The target was a STAS/SEC14 domain-containing protein from Flammeovirga.

Target sequence: MLLDIKSDIHEISYDTDKSLMINRWLDHHVITFNNERYKNEVISWVKAFHEFSPKLCLSDLSNFQYKLSEEIQEWSATYSRKNLGKLHLQKYAVVVSQDFMTHIAIENILDEYNVSYEYQYFLTIDDAMFWLLNN

Starting nanobody, numbered sequentially along the chain: QVQLVESGGGLVQAGGSLRLSCTASGRDVDKYTMAWFRQAPGKEREFLATVLSPNDLPYYMDSVKGRFTISRDKGKNTVYLQMDSLKPEDTAVYYCTAVERRGSLRFYWGQGTQVTVSS

Co-folded model of the target and the binder:
Amino acid sequence: MLLDIKSDIHEISYDTDKSLMINRWLDHHVITFNNERYKNEVISWVKAFHEFSPKLCLSDLSNFQYKLSEEIQEWSATYSRKNLGKLHLQKYAVVVSQDFMTHIAIENILDEYNVSYEYQYFLTIDDAMFWLLNN
Amino acid sequence: QVQLVESGGGLVQAGGSLRLSCTASGRDVDKYTMAWFRQAPGKEREFLATVLSPNDLPYYMDSVKGRFTISRDKGKNTVYLQMDSLKPEDTAVYYCTAVERRGSLRFYWGQGTQVTVSS
Repeated sequence: MLLDIKSDIHEISYDTDKSLMINRWLDHHVITFNNERYKNEVISWVKAFHEFSPKLCLSDLSNFQYKLSEEIQEWSATYSRKNLGKLHLQKYAVVVSQDFMTHIAIENILDEYNVSYEYQYFLTIDDAMFWLLNN
Repeated sequence: QVQLVESGGGLVQAGGSLRLSCTASGRDVDKYTMAWFRQAPGKEREFLATVLSPNDLPYYMDSVKGRFTISRDKGKNTVYLQMDSLKPEDTAVYYCTAVERRGSLRFYWGQGTQVTVSS
């Protein structure tokens, strides 16, 4: 069963059968994309972890082209660390973006919580899905 | 403190190749993310390539995909940038950086190595 949380810049889905949460940034012509909208999507992402408690996660950043300041990226990492709590993850796949600082911020977050799960970067969603769904 | 030593720059004809290297030394350098940047005259420093941890995935900006290849020797704390099919537009000072991943994302920079591509 699939459960969705959608906006015009980001969507989160959860597949209950696979215990898989996917969040995807959308590359649409967004007229009002700004720091406040970005922060709201990060808040939604944290809430989704609490609601779904996924064993598997995929973040698709391949269409993420908004350039965040260092301050906003630090806010994202700090907010996520403070508010995620205990995770039940086994694997986390990241499909890469074009923004180097975004990857470093994600690594900062994921390294803090990787006691019981592993994470990897992928160029394509197909490779990420194959890794997530196969031992 | 982390120290970075770049080498391999120089003068080359268009269509030619160069291989840059950057060796990191200091405390816990194997836990830093290393990357290549460049700065052409009158322009801002721009990101080129990195090796993303933990699975050492090479990652490039679009402008250099297919021409540049990054690799890492973990045993030597060294990253390499193989630059093929060089163009005059690639003329710049090439900088190695090491990024501390914990806390406030601190960057350590090398002194840079000049690459000049003649037509």

All structures and outcomes described here were predicted computationally, and none was tested by experiment.

## Mutant 1: R101K and G103Y

Two substitutions were made in the binder's CDR3, R101K and G103Y. Arg101 had rested against target Glu107 and formed a salt bridge with Asp111, while the backbones of both Arg101 and Gly103 hydrogen-bonded to target Asn108. Predicted binding was essentially unchanged, and the starting design remained the reference. Lys101 lost the salt bridge but met target Ile104 as well as Glu107, and Tyr103 only grazed the surface. Lysine may be an adequate stand-in for arginine, although compensation between the substitutions could not be excluded.

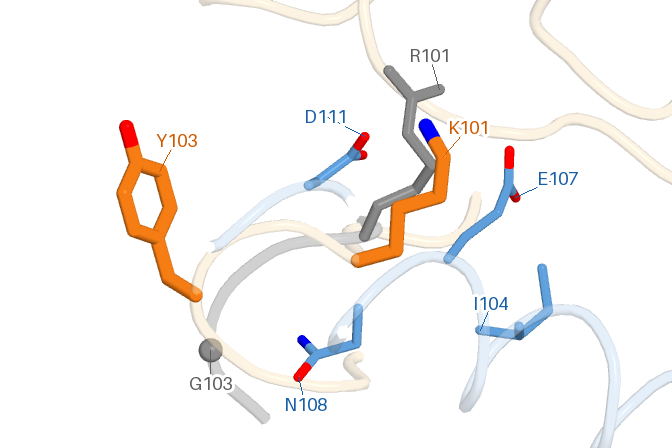
R101K and G103Y, with old side chains in gray, new ones in orange and target Ile104, Glu107, Asn108 and Asp111 in blue. The close-ups each come from a single predicted structure, whose polar contacts are dashed; a bond that most other predictions lack is treated as absent in the text.

## Mutant 2: V99I

V99I enlarged a CDR3 valine that lay against target Phe100 and Ile104. The mutant was predicted to bind better and became the reference. Ile99 kept the same partners, and its extra carbon probably filled this hydrophobic patch more completely. Nearby contacts also shifted: binder Tyr59 reached target Phe100, for example, while binder Thr33 lost its hydrogen bond to target Glu107.

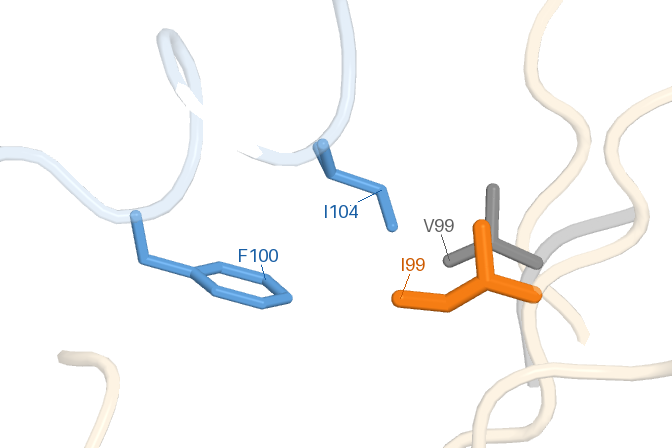
V99I beside target Phe100 and Ile104.

## Mutant 3: Y59K

In CDR2, Y59K replaced a tyrosine that touched target Val96 and Phe100 and hydrogen-bonded to the backbone of Ser97. Predicted binding was weaker, and the substitution was dropped. Lys59 preserved the hydrogen bond but lay against target Gln98 and His103 instead of the two hydrophobic residues. A flexible, charged chain was presumably a poor replacement for an aromatic ring here.

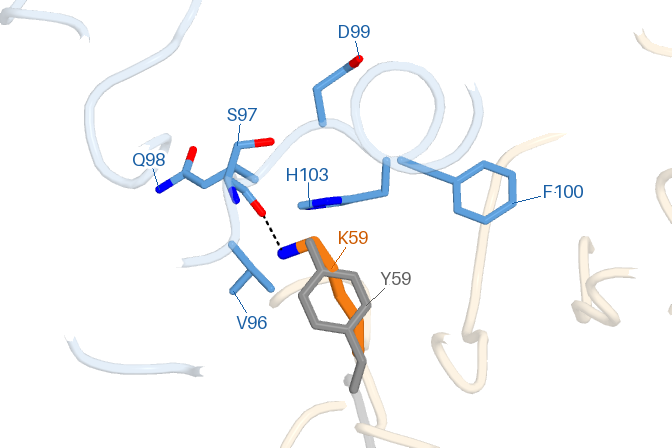
Y59K with target Val96 through Phe100 and His103.

## Mutant 4: L57A and S104R

L57A shortened a CDR2 leucine that contacted target Tyr121, Phe122 and Leu123, while S104R replaced a CDR3 serine hydrogen-bonded to target Glu70. Together they strengthened predicted binding, and both were carried forward. Arg104 formed a salt bridge with Glu70, whereas Ala57 had no lasting contact. Binder Thr33 regained its hydrogen bond to target Glu107, and binder Asn55 lost its bond to the target Tyr121 backbone. The new charge pair may have outweighed the lost packing, but neither substitution was tested alone.

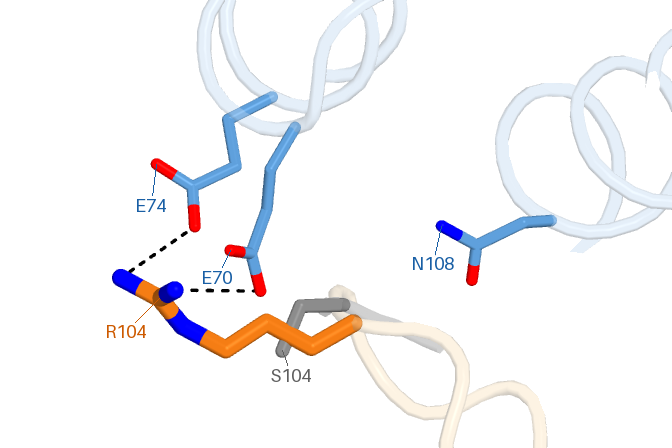
S104R near target Glu70, Glu74 and Asn108.

## Mutant 5: N55Q and G103H

N55Q lengthened a CDR2 asparagine that hydrogen-bonded to target Gln120, and G103H replaced the glycine whose backbone bonded to target Asn108. The mutant was predicted to bind about as well as the reference, which was retained. Gln55 leaned on Gln120 and bonded to the target Tyr121 backbone, while His103 merely brushed target Glu74, Asn108 and Glu112. Polar contacts seemed to have been traded without net benefit.

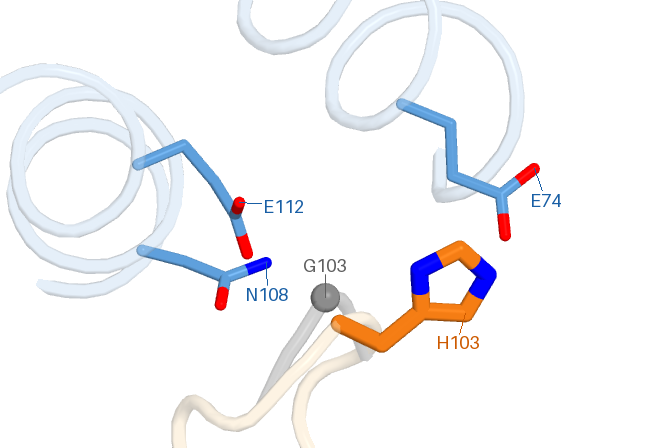
G103H near target Glu74, Asn108 and Glu112.

## Mutant 6: R101W and R104Y

R101W and R104Y exchanged two CDR3 arginines for aromatic residues. Arg101 had formed salt bridges with target Glu107 and Asp111, and Arg104 with target Glu70. Predicted binding was far weaker, and the pair was discarded. The binder could no longer be placed reliably, so no new contacts could be assigned. Removing two positive charges that faced acidic residues was a plausible cause.

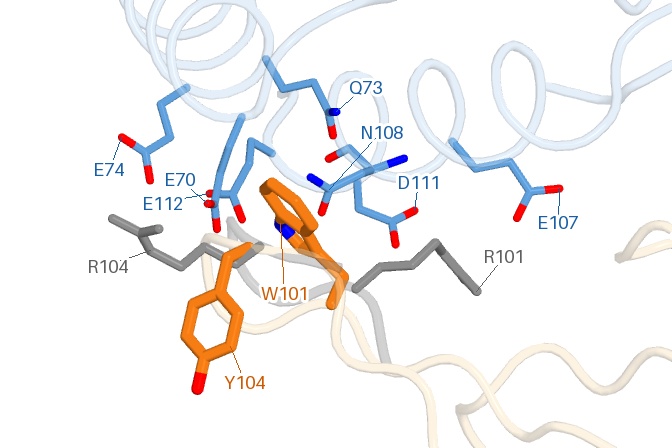
R101W and R104Y laid onto the reference pose, with target residues including Glu70, Glu107 and Asp111.

## Mutant 7: N55T

N55T put a threonine in place of the asparagine that touched and hydrogen-bonded to target Gln120. This mutant was predicted to bind better and was adopted as the reference. Thr55 stayed against Gln120 without the hydrogen bond, and binder Ser53 gained a backbone-to-backbone hydrogen bond with target Tyr121. The compact, β-branched side chain may have settled CDR2 into a shape that paired better with this target strand.

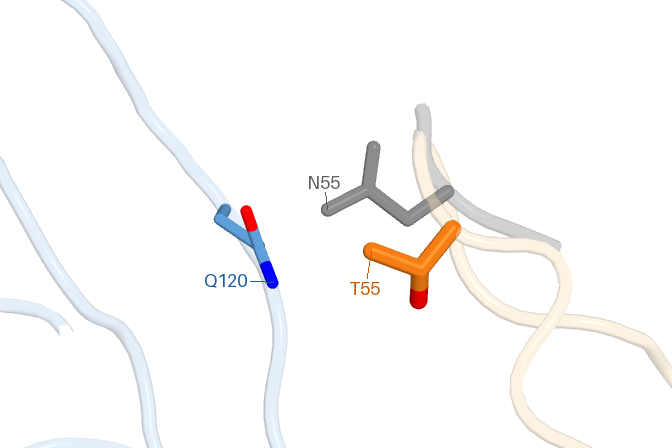
N55T beside target Gln120.

## Mutant 8: P58I

P58I replaced a CDR2 proline that made only glancing contact with target Leu123. The mutant was predicted to bind far worse and was set aside. No dependable binding arrangement emerged, and the proline's slight contact did not explain the loss. Its rigid ring might have maintained the backbone shape that positioned neighboring Tyr59.

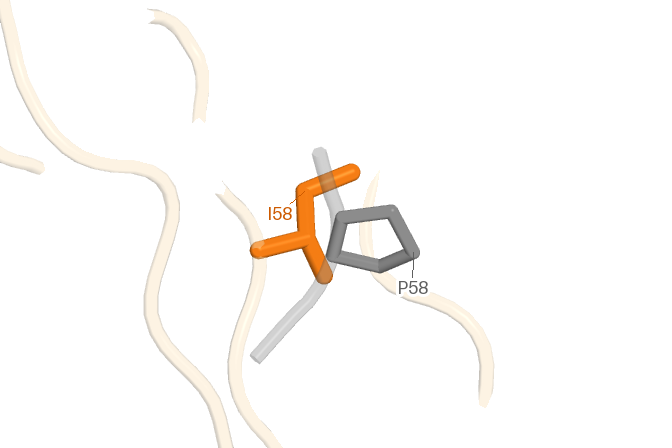
P58I laid onto the reference pose, with no target residue close enough to be drawn.

## Mutant 9: R102G and R104P

R102G removed a CDR3 arginine that skimmed target Asn108 and Glu112, and R104P removed the one paired with target Glu70. Predicted binding hardly moved, so the reference stood. The Gly102 backbone hydrogen-bonded to Asn108, and Pro104 still touched Glu70. The salt bridge thus appeared dispensable in this combination, perhaps because the new hydrogen bond or an altered loop shape offset its loss.

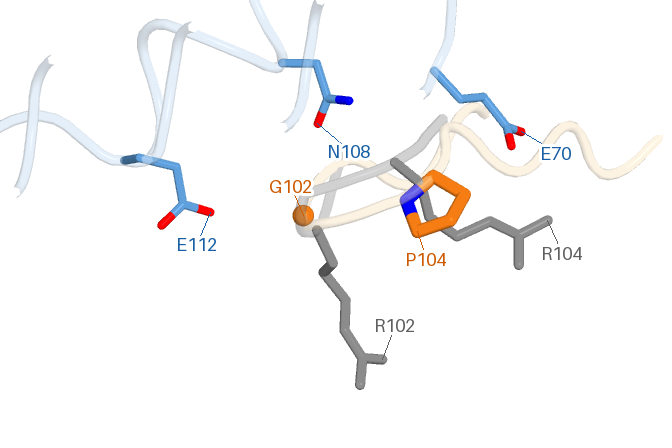
R102G and R104P with target Glu70, Asn108 and Glu112.

## Mutant 10: A35Y and L52S

A35Y enlarged a binder alanine at the edge of target Phe100, while L52S replaced a CDR2 leucine nestled among target Val96, His103, Tyr121 and Leu123. Predicted binding became much weaker, and neither substitution was kept. The modelled complex was too uncertain to interpret. Tyrosine may have crowded Phe100, serine may have left a hydrophobic hollow unfilled, or both may have contributed.

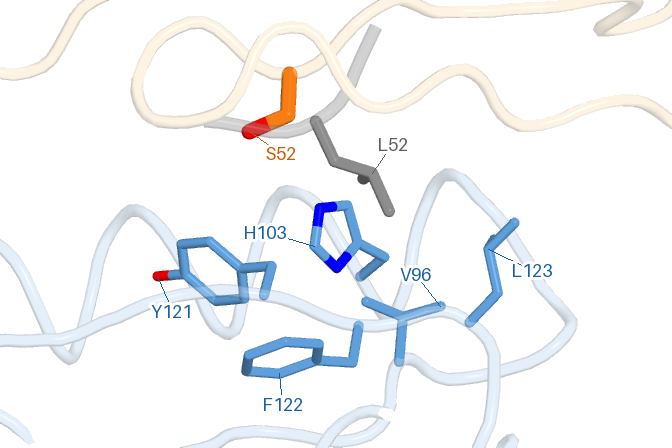
L52S laid onto the reference pose, with target Val96, His103, Tyr121, Phe122 and Leu123.

## Mutant 11: R101N

R101N changed only the arginine that ran along target Ile104 and Asn108 and formed salt bridges with Glu107 and Asp111. The mutant was predicted to bind far worse and was rejected. It had no well-defined position on the target. Since lysine had been tolerated in mutant 1 and tryptophan had accompanied a large loss in mutant 6, this site probably needed a long, positively charged side chain facing the acidic helix.

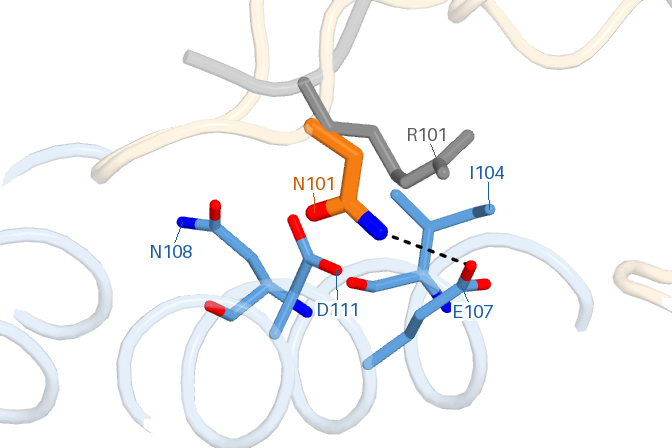
R101N with target Ile104, Glu107, Asn108 and Asp111.

## Mutant 12: L105I

L105I swapped a CDR3 leucine, which contacted target Ile104 and Asn108, for its isomer. Predicted binding was comparable, and the reference kept its leucine. Ile105 held both contacts and added target Ala105, while binder Arg101 lost touch with target Ile104. Either branched hydrophobic residue seemed to suit this position.

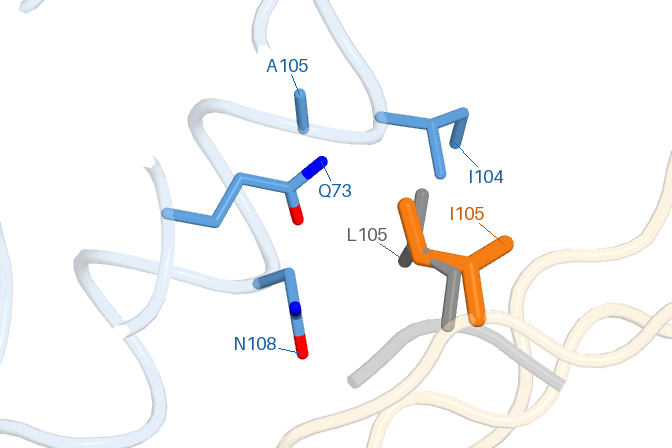
L105I near target Gln73, Ile104, Ala105 and Asn108.

## Mutant 13: S53A and F107K

S53A altered the CDR2 serine whose backbone paired with target Tyr121, and F107K replaced a CDR3 phenylalanine resting on target Met101. Far weaker predicted binding followed, and the reference was unchanged. No trustworthy set of contacts was obtained. Because alanine can make the same backbone bond as serine, a charge beside hydrophobic Met101 was the likelier problem, though the two effects were not separated.

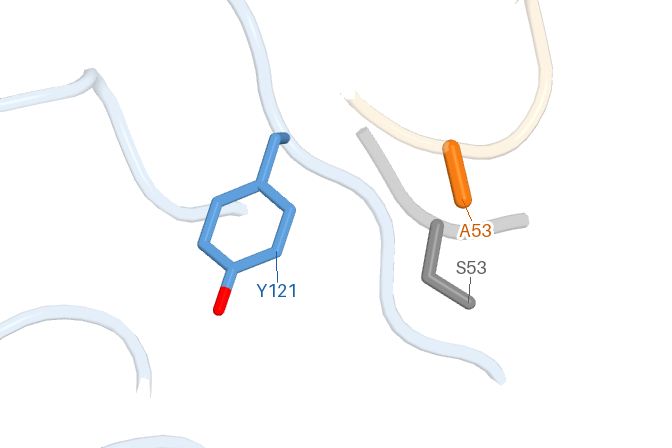
S53A beside target Tyr121.

## Mutant 14: Y59F and R104Y

Y59F removed the hydroxyl from the tyrosine that hydrogen-bonded to the target backbone at Ser97 and Gln98, and R104Y replaced the arginine paired with target Glu70. The mutant was predicted to bind worse and was not carried forward. Phe59 touched target Gln98, Phe100 and Leu123 without those hydrogen bonds, and Tyr104 touched Glu70 without a salt bridge. Mutant 9 had tolerated losing that bridge, which suggested, without proving, that the hydroxyl mattered more.

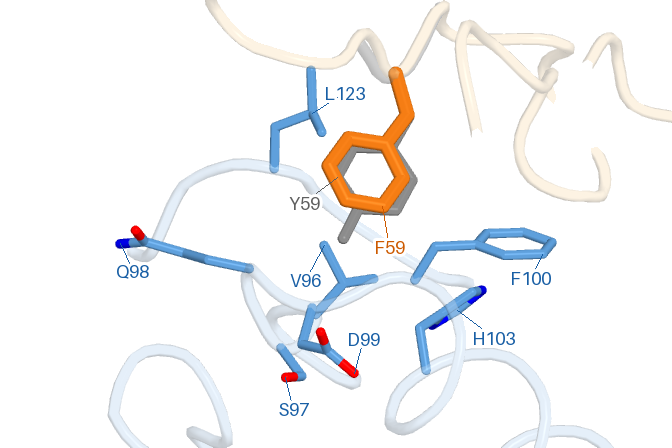
Y59F with target Val96 through Phe100, His103 and Leu123.

## Mutant 15: G103Q

G103Q added a side chain to the glycine whose backbone hydrogen-bonded to target Asn108 and Glu112. Predicted binding stayed about level, and glycine was retained. Gln103 made the same backbone bonds. Together with the tyrosine and histidine mutants, this implied that the side chain here mattered little.

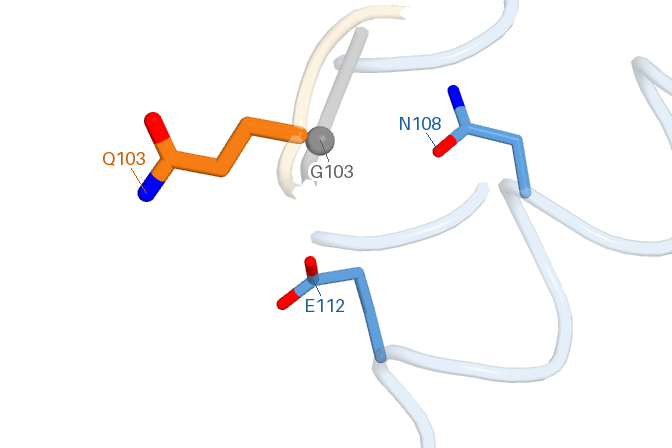
G103Q near target Asn108 and Glu112.

## The best design and the target's preferences

The best design was mutant 7, which carried N55T, L57A, V99I and S104R. It was predicted to bind far better than the starting nanobody, and its interface was modelled with confidence.

Final sequence: QVQLVESGGGLVQAGGSLRLSCTASGRDVDKYTMAWFRQAPGKEREFLATVLSPTDAPYYMDSVKGRFTISRDKGKNTVYLQMDSLKPEDTAVYYCTAIERRGRLRFYWGQGTQVTVSS

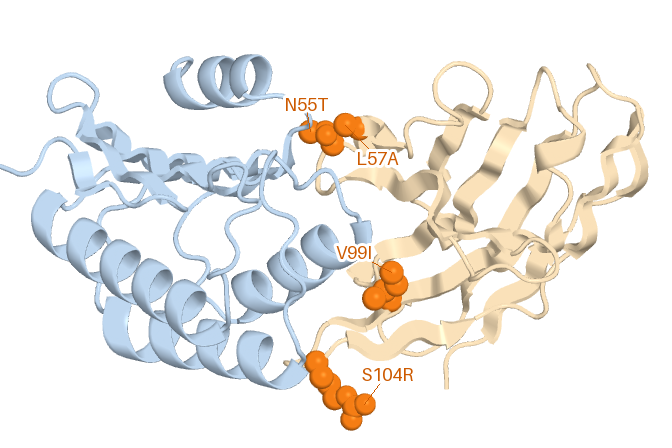
The final complex, with the target in pale blue, the binder in pale orange and side chains that differ from the start as orange spheres.

The predictions favored a binder that covered the target's hydrophobic Phe100, Met101 and Ile104 with aromatic and branched side chains. Binder Phe37, Phe47, Ile99, Leu105 and Phe107 provided these, with isoleucine preferred over valine at 99. Toward target Glu107 and Asp111, a long, positive residue was favored at binder position 101. Binder Arg104 complemented target Glu70 but appeared more replaceable, and position 103 accepted varied side chains.

In CDR2, the favored arrangement combined a hydrophobic Leu52, a compact Thr55 accompanying backbone pairing with target Tyr121, a proline at 58, and a Tyr59 offering both ring and hydroxyl. Position 57 did not need a large side chain. The predictions argued against a short, neutral residue at 101, isoleucine at 58 and lysine at 59. Less certainly, because the evidence came from paired substitutions, they also disfavored bulk at 35, a small polar residue at 52 and a positive charge at 107.